The starting design was a 120-residue nanobody set against an MbtH-like domain-containing protein. All structures and outcomes here are computational predictions, with no experimental check behind them.

Target sequence: MTSVFDRDDIQFQVVVNHEEQYSIWPEYKEIPQGWRAAGKSGLKKDCLAYIEEVWTDMRPLSLRQHMDKAAG

Starting nanobody: QWQLVESGGGLVQAGGSLRLSCTASGFSFRYTYLAWYRQTAGNEREWVAFISLKSRTRYAKSVKGRFTISRDNAKNTVYLQMNSLKPEDTAVYYCATYSVLDAEYSPDHWGQGTPVTVSS

This is the structural model for those sequences.
């Protein structure tokens, strides 16, 4: 679809999955299975700025836990 | 379809420098977080560096101060400048991407890897 994700003038929300990875999603659409609301809504640029602020380790959570376990 | 191609690896003496490149085709880096990982034989991939949409960077402790990640979205390319190389930096280096634009369209993409050997 051309594409609601190209719009700069609609409301999005920030969503997060079980691997602590972040994405944006249209506020009016049902959040996909495996994702939950992260508590931030706004225009695309506002949601992306929020992700920029809060997502500081892009490694999937399972990889981080595996590396931590292997280290000891 | 889509492809990530790493290049710039090779053999270098300790203390030397290399610049790795990773270029995408078939998709755009515009809304994509980018990372470098490395892997030695028999071990898990180790995260090296990442760069955000706004070019904020993070580095693994073992490379901070020696490696610099950067991006050129117009060329769909991410770089890793590696200075003051040590033998323990010997590995296959992989670039990786994550798009933040669409929760149902955010697959992890990996390149094929470029080998780097640092001799003592």
């Amino acid at each position: 679809m051309t594409s609601v994700f190209d719009r700069d003038d609609i409301q999005f929300q920030v969503v997060v999955n079980h691997e602590e990875q972040y994405s944006i999603w249209p506020e009016y659409k049902e959040i996909p299975q495996g994702w939950r609301a992260a508590g931030k809504s706004g225009l695309k640029k506002d949601c992306l700025a929020y992700i920029e602020e809060v997502w500081t380790d892009m490694r999937p959570l399972s990889l981080r836990q595996h590396m931590d376990k292997a280290a000891g | 379809q889509w492809q990530l191609v790493e290049s710039g690896g090779g053999l270098v003496q300790a203390g030397g420098s290399l610049r790795l490149s990773c270029t995408a085709s078939g998709f755009s880096f515009r809304y994509t977080y980018l990372a470098w990982y490395r892997q030695t034989a028999g071990n898990e991939r180790e995260w090296v560096a990442f760069i955000s949409l706004k070019s904020r960077t993070r580095y693994a402790k073992s490379v901070k101060g020696r490696f610099t990640i950067s991006r050129d979205n117009a060329k769909n390319t991410v770089y890793l400048q590696m200075n003051s190389l040590k033998p323990e930096d010997t590995a296959v280096y992989y670039c990786a991407t994550y798009s933040v634009l669409d929760a149902e369209y955010s697959p992890d993409h990996w390149g094929q890897g470029t080998p780097v050997t640092v001799s003592s």

Residues are numbered sequentially along each chain, not by an antibody scheme. The binder's CDR3 loop lay along a target strand, hydrogen bonding through its backbone to target S23 and I24, with side chains against the target's aromatic F5, W25, W35 and W55. CDR1 and CDR2 covered the target helix bearing L48, I51 and E52 and the following loop around M58. Framework residues reached target R59 and H66. Each trial modified the template, meaning the best design so far.

Trial 1 combined T32S in CDR1 with E104P and P107R in CDR3, and ranked about level with the start, which remained the template. Proline kept the glutamate's contacts with target W25 and P32 and added W35, but binder A103 lost its packing against target W25, perhaps an even trade. Positions 32 and 107 made no lasting contact before or after.

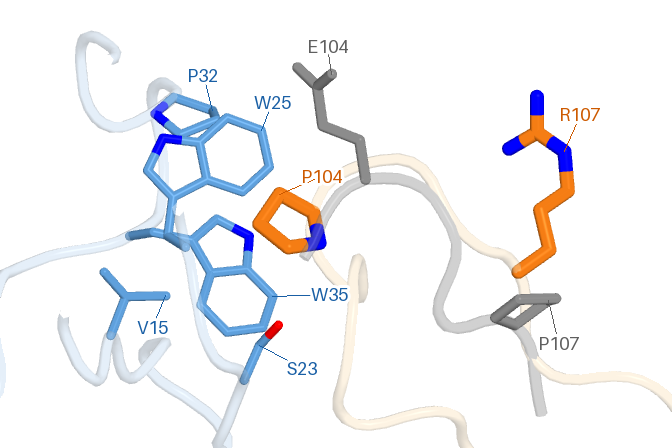
E104P and P107R are shown with target W25, P32 and W35, with old side chains in gray, new ones in orange and target residues in blue. In every panel, a dashed line is a polar contact in that particular model; the discussion ignores those that don't recur across predictions.

Trial 2, L101I with A103L in CDR3, was predicted to be harmless but no help, and was not kept. Isoleucine still touched target F5 and also reached I24. Leucine added target P32, but the backbone hydrogen bond from position 103 to target S23 disappeared, possibly cancelling the extra packing.

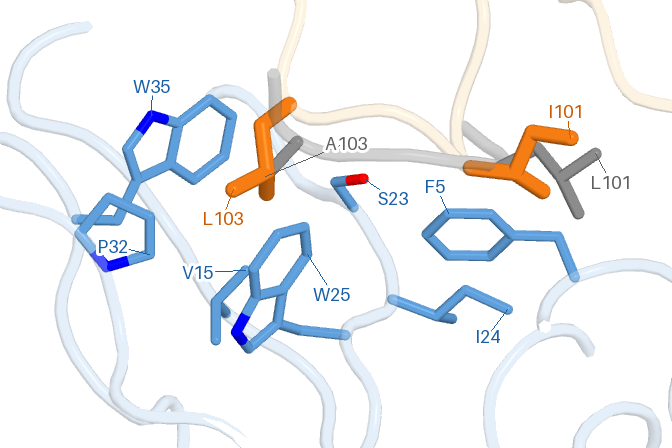
L101I and A103L are shown with target F5, S23, I24, W25, P32 and W35.

Trial 3 made the single CDR2 substitution F50E, which ranked higher and became the template. Phenylalanine had rested on target T56 and M58. Glutamate kept the M58 contact and hydrogen bonded to that residue's backbone, which a phenyl ring cannot do. It also sat near the like-charged target D57, but binder R58 now met D57 and may have eased the repulsion. Nearby, binder Y33 exchanged a hydrogen bond to target E52 for bonds to the target backbone at I51 and W55.

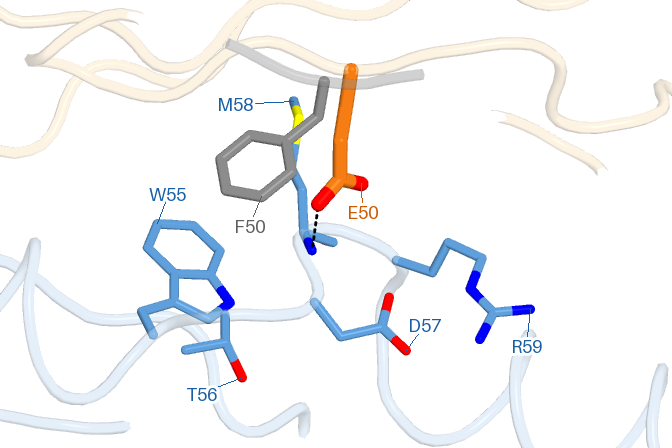
F50E is shown with target T56, D57 and M58.

In trial 4, the CDR3 pair Y98F and E104R left the ranking about the same, so the template stood. Without its hydroxyl, residue 98 lost its hydrogen bond and packing with target Y22 but stayed against Q21 and W55, suggesting that the bond was dispensable. Arginine kept target W25, lost P32 and came near the target's positively charged K29.

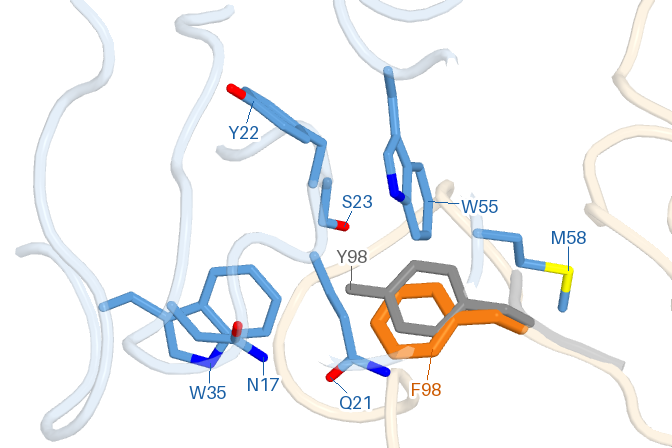
Y98F is shown with target Q21, Y22 and W55.

Trial 5 tried Y33M alone in CDR1; it came out even and was set aside. Methionine gave up tyrosine's hydrogen bonds and its contact with target I51, yet still lay against target W55 and M58. That nonpolar packing seemed to be enough here.

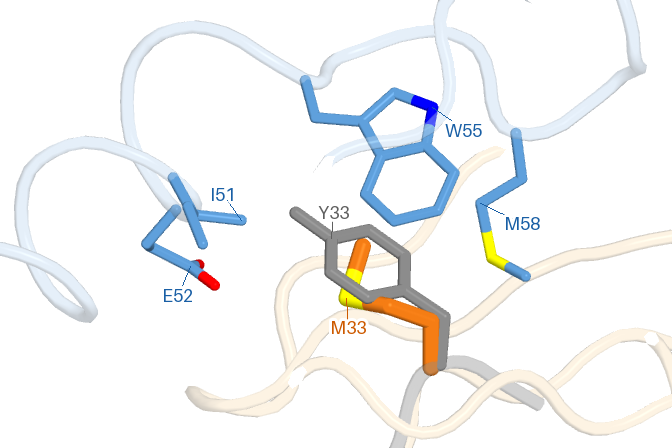
Y33M is shown with target I51, W55 and M58.

Trial 6 joined Y33M and Y98F to T97A in CDR3 and came out ahead in the prediction, so all three were carried forward. M33 lay against target W55 and M58, while F98 traded target Y22 for W35 and kept Q21 and W55. Alanine lost threonine's glancing contact with target M58. Less polar side chains may suit this hydrophobic patch, but neither Y33M nor Y98F had brought a gain earlier and T97A was never tried alone, so the credit belongs to the combination.

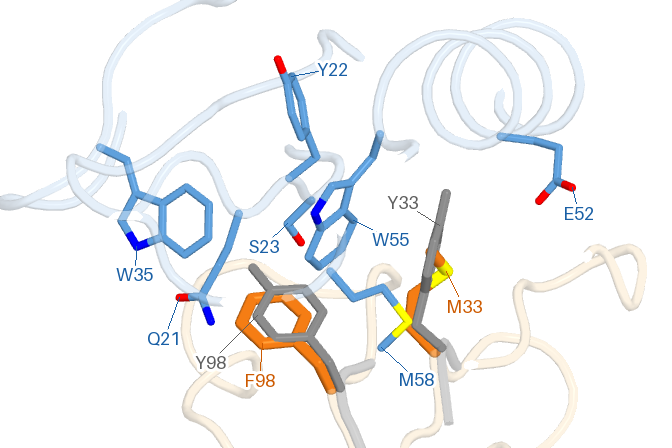
Y33M and Y98F are shown with target Q21, W35, W55 and M58.

Trial 7 paired L101I with D108I in CDR3 and tied with the template, which stayed. Either side chain at 101 covered target F5 and I24. Residue 108 swapped a hydrogen bond to target Q21 for nonpolar contact with P60, and binder E44 and S106 lost hydrogen bonds, all at no evident net cost.

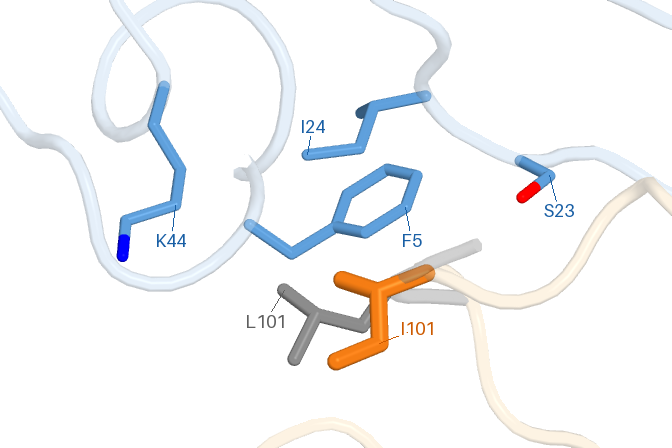
L101I is shown with target F5 and I24.

Trial 8, carrying E50V, E104L and S106W, was strongly disfavored by the calculation and was dropped. Valine still touched target M58 but could not bond to its backbone, and binder R58 lost its salt bridge to target D57. In CDR3, the bulky W106 gained target Q21 and W55 but forfeited serine's hydrogen bond to S23, while L104 kept the old contacts. The lost polar interactions are a plausible cause, though no substitution was isolated.

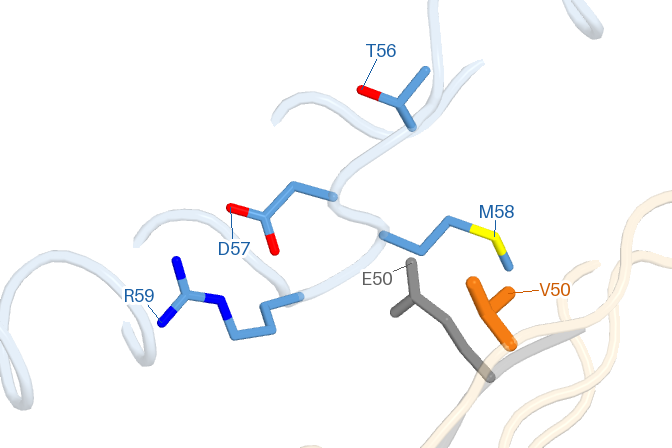
E50V is shown with target D57 and M58.

Trial 9 introduced M33Y and F98R, giving a design expected to be a weaker binder than the template. Tyrosine regained target I51 and arginine hydrogen bonded to target Q21, while binder S106 lost its bond to target S23. Since tyrosine and methionine had been interchangeable at 33 earlier, the likelier problem was placing a charge beside target W55.

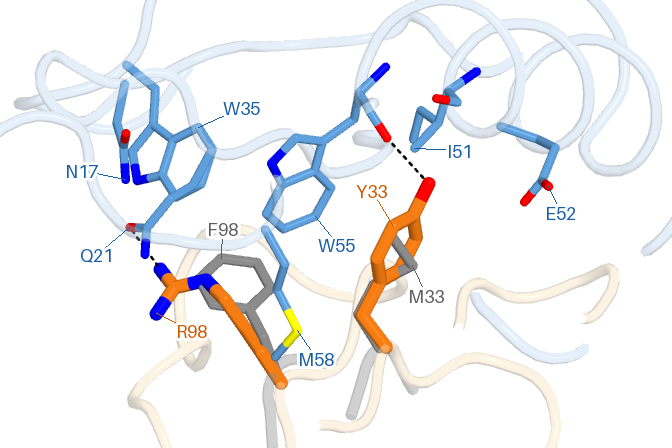
M33Y and F98R are shown with target Q21, I51, W55 and M58.

Trial 10 combined two reversions, E50F and F98Y, with D108I, and ranked lower. F50 lost the backbone bond to target M58, Y98 held only target W55, and I108 left target Q21 for P60. The loss at 50 fitted trial 3, although the other substitutions may have contributed. None was kept.

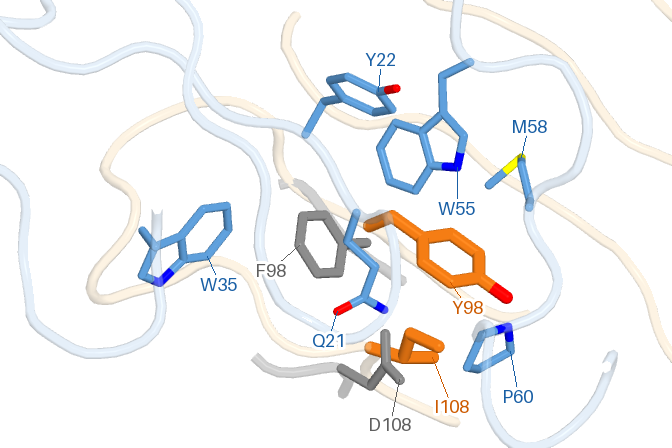
F98Y and D108I are shown with target Q21, W35, W55 and P60.

Trial 11 tested D108I by itself, and it was predicted to be harmless, leaving the template unchanged. The hydrogen bond to target Q21 vanished with no stable contact in its place. That bond apparently mattered little, which pointed to the reversions as the trouble in trial 10.

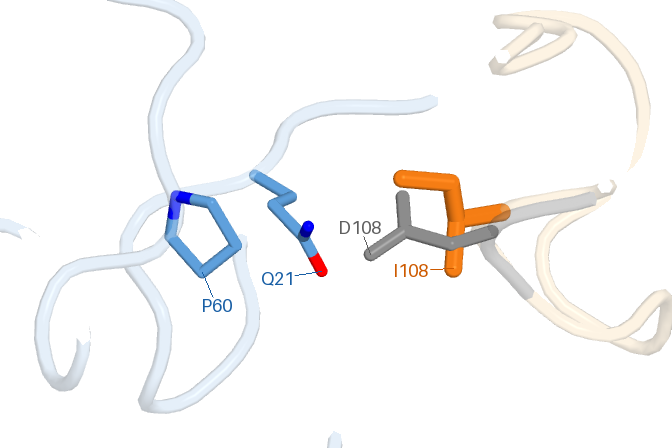
D108I is shown with target Q21 and P60.

In trial 12, E104R plus D108I ranked alongside the template and did not replace it. Arginine held target W25 but let go of P32, and isoleucine only grazed target Q21 and P60. Both positions seemed tolerant of losing a negative charge.

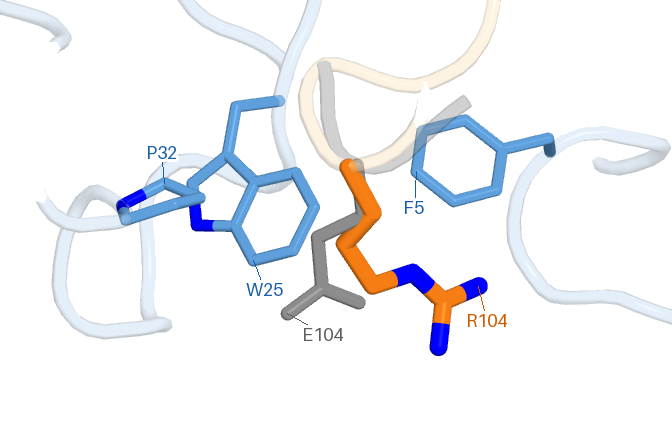
E104R is shown with target F5, W25 and P32.

Trial 13 took E104R alone, which made no appreciable difference and was not adopted. Again target P32 was lost and W25 retained, perhaps because either long side chain can lay its hydrocarbon stem against that ring.

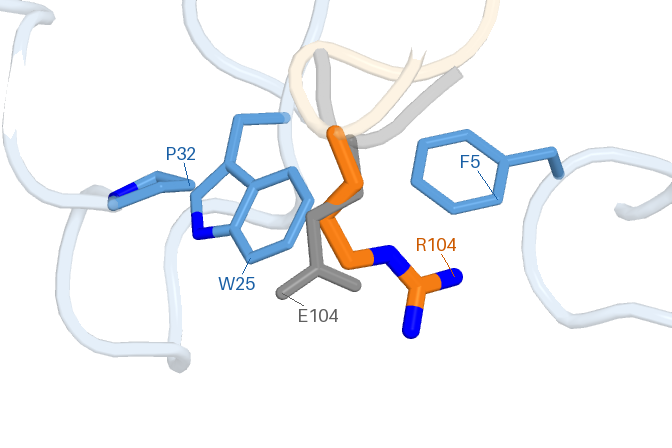
E104R alone is shown with target W25 and P32.

Trial 14 put E104R together with P107R and came out far ahead in the prediction, becoming the template. R104 touched target W25 as in trial 13, and R107, like the proline before it, had no persistent target contact. Elsewhere, binder R56 gained a hydrogen bond to the backbone of target W55, and binder A103 paired backbone to backbone with target I24. Comparison with trial 13 showed that adding P107R made the difference, though its own contacts do not explain why. Removing proline may have let CDR3 settle better, but any such benefit depended on context, since trial 1 included P107R without a gain.

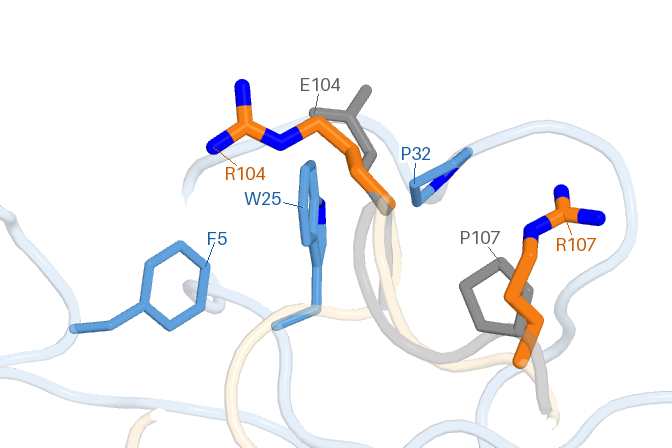
E104R and P107R are shown with target F5, W25 and P32.

Trial 15, S52K in CDR2, was predicted to be harmful and was discarded. Serine had hydrogen bonded to target E52. The longer lysine bonded to the target backbone at E52 and W55, while binder R56 lost those same bonds and its salt bridge to E52. Lysine appeared to displace a useful neighbor.

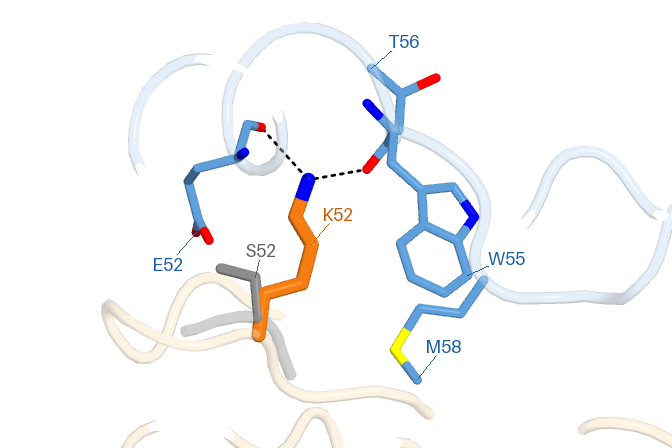
S52K is shown with target E52 and W55.

Trial 16 restored starting residues through E50F, F98Y and R104E, and ranked far lower than the template. Y98 recovered its bond to target Y22 and E104 stayed on target W25, but F50 lost the bond to target M58. Hydrogen bonds from binder R58 to target T56 and from binder A103 to target W35 also went. The result again fitted a preference for glutamate at 50, without isolating it.

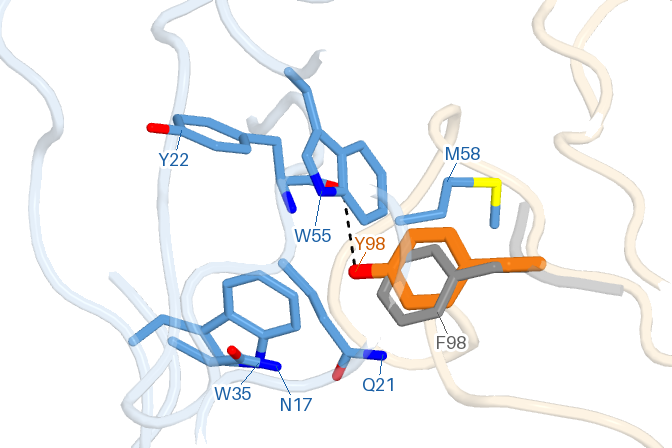
F98Y is shown with target Q21, Y22 and W55.

Trial 17 made the CDR3 substitution A103H, which was expected to give a much weaker binder and was not kept. Histidine retained packing with target W25 and W35 and added P32, but the residue's backbone bonds to target S23, I24 and W35 all disappeared, and binder R104 came off target W25. The larger ring probably pushed the loop away from the strand. Leucine had also cost a backbone bond in trial 2 without a penalty, but that earlier template had less bonding here to lose.

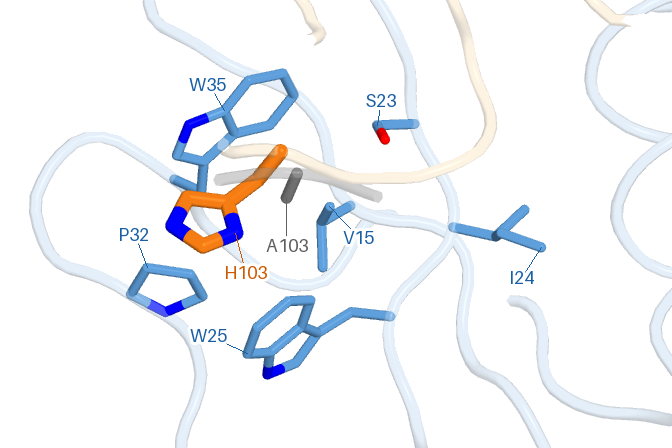
A103H is shown with target S23, I24, W25, P32 and W35.

The best design overall came from trial 14 and carried Y33M, F50E, T97A, Y98F, E104R and P107R. It ranked far higher than the start, with a confidently predicted interface.

Final nanobody: QWQLVESGGGLVQAGGSLRLSCTASGFSFRYTMLAWYRQTAGNEREWVAEISLKSRTRYAKSVKGRFTISRDNAKNTVYLQMNSLKPEDTAVYYCAAFSVLDARYSRDHWGQGTPVTVSS

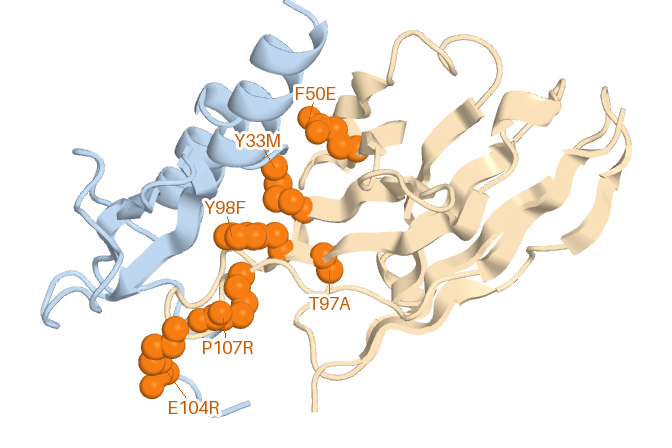
The whole final complex is shown with the target in pale blue, the binder in pale orange and side chains that differ from the start as orange spheres.

Against this target, the predictions favored a CDR3 whose backbone lay close to target S23 and I24, held through binder V100 and a small alanine at 103. They favored nonpolar packing around target W55 and M58, supplied by binder M33 and F98 in combination with A97. In CDR2 they favored polar partners: glutamate at 50 for the backbone of target M58, a compact serine at 52, and arginines at 56 and 58 for target E52 and D57. Arginine at binder 107 was favored alongside R104 despite making no steady contact, while positions 101, 104 and 108 tolerated some change. The things to avoid were histidine at 103, lysine at 52, a hydrophobic residue at 50 and probably a charge at 98. Extra side-chain contact was generally a poor exchange for the backbone hydrogen bonds made at positions 50 and 103.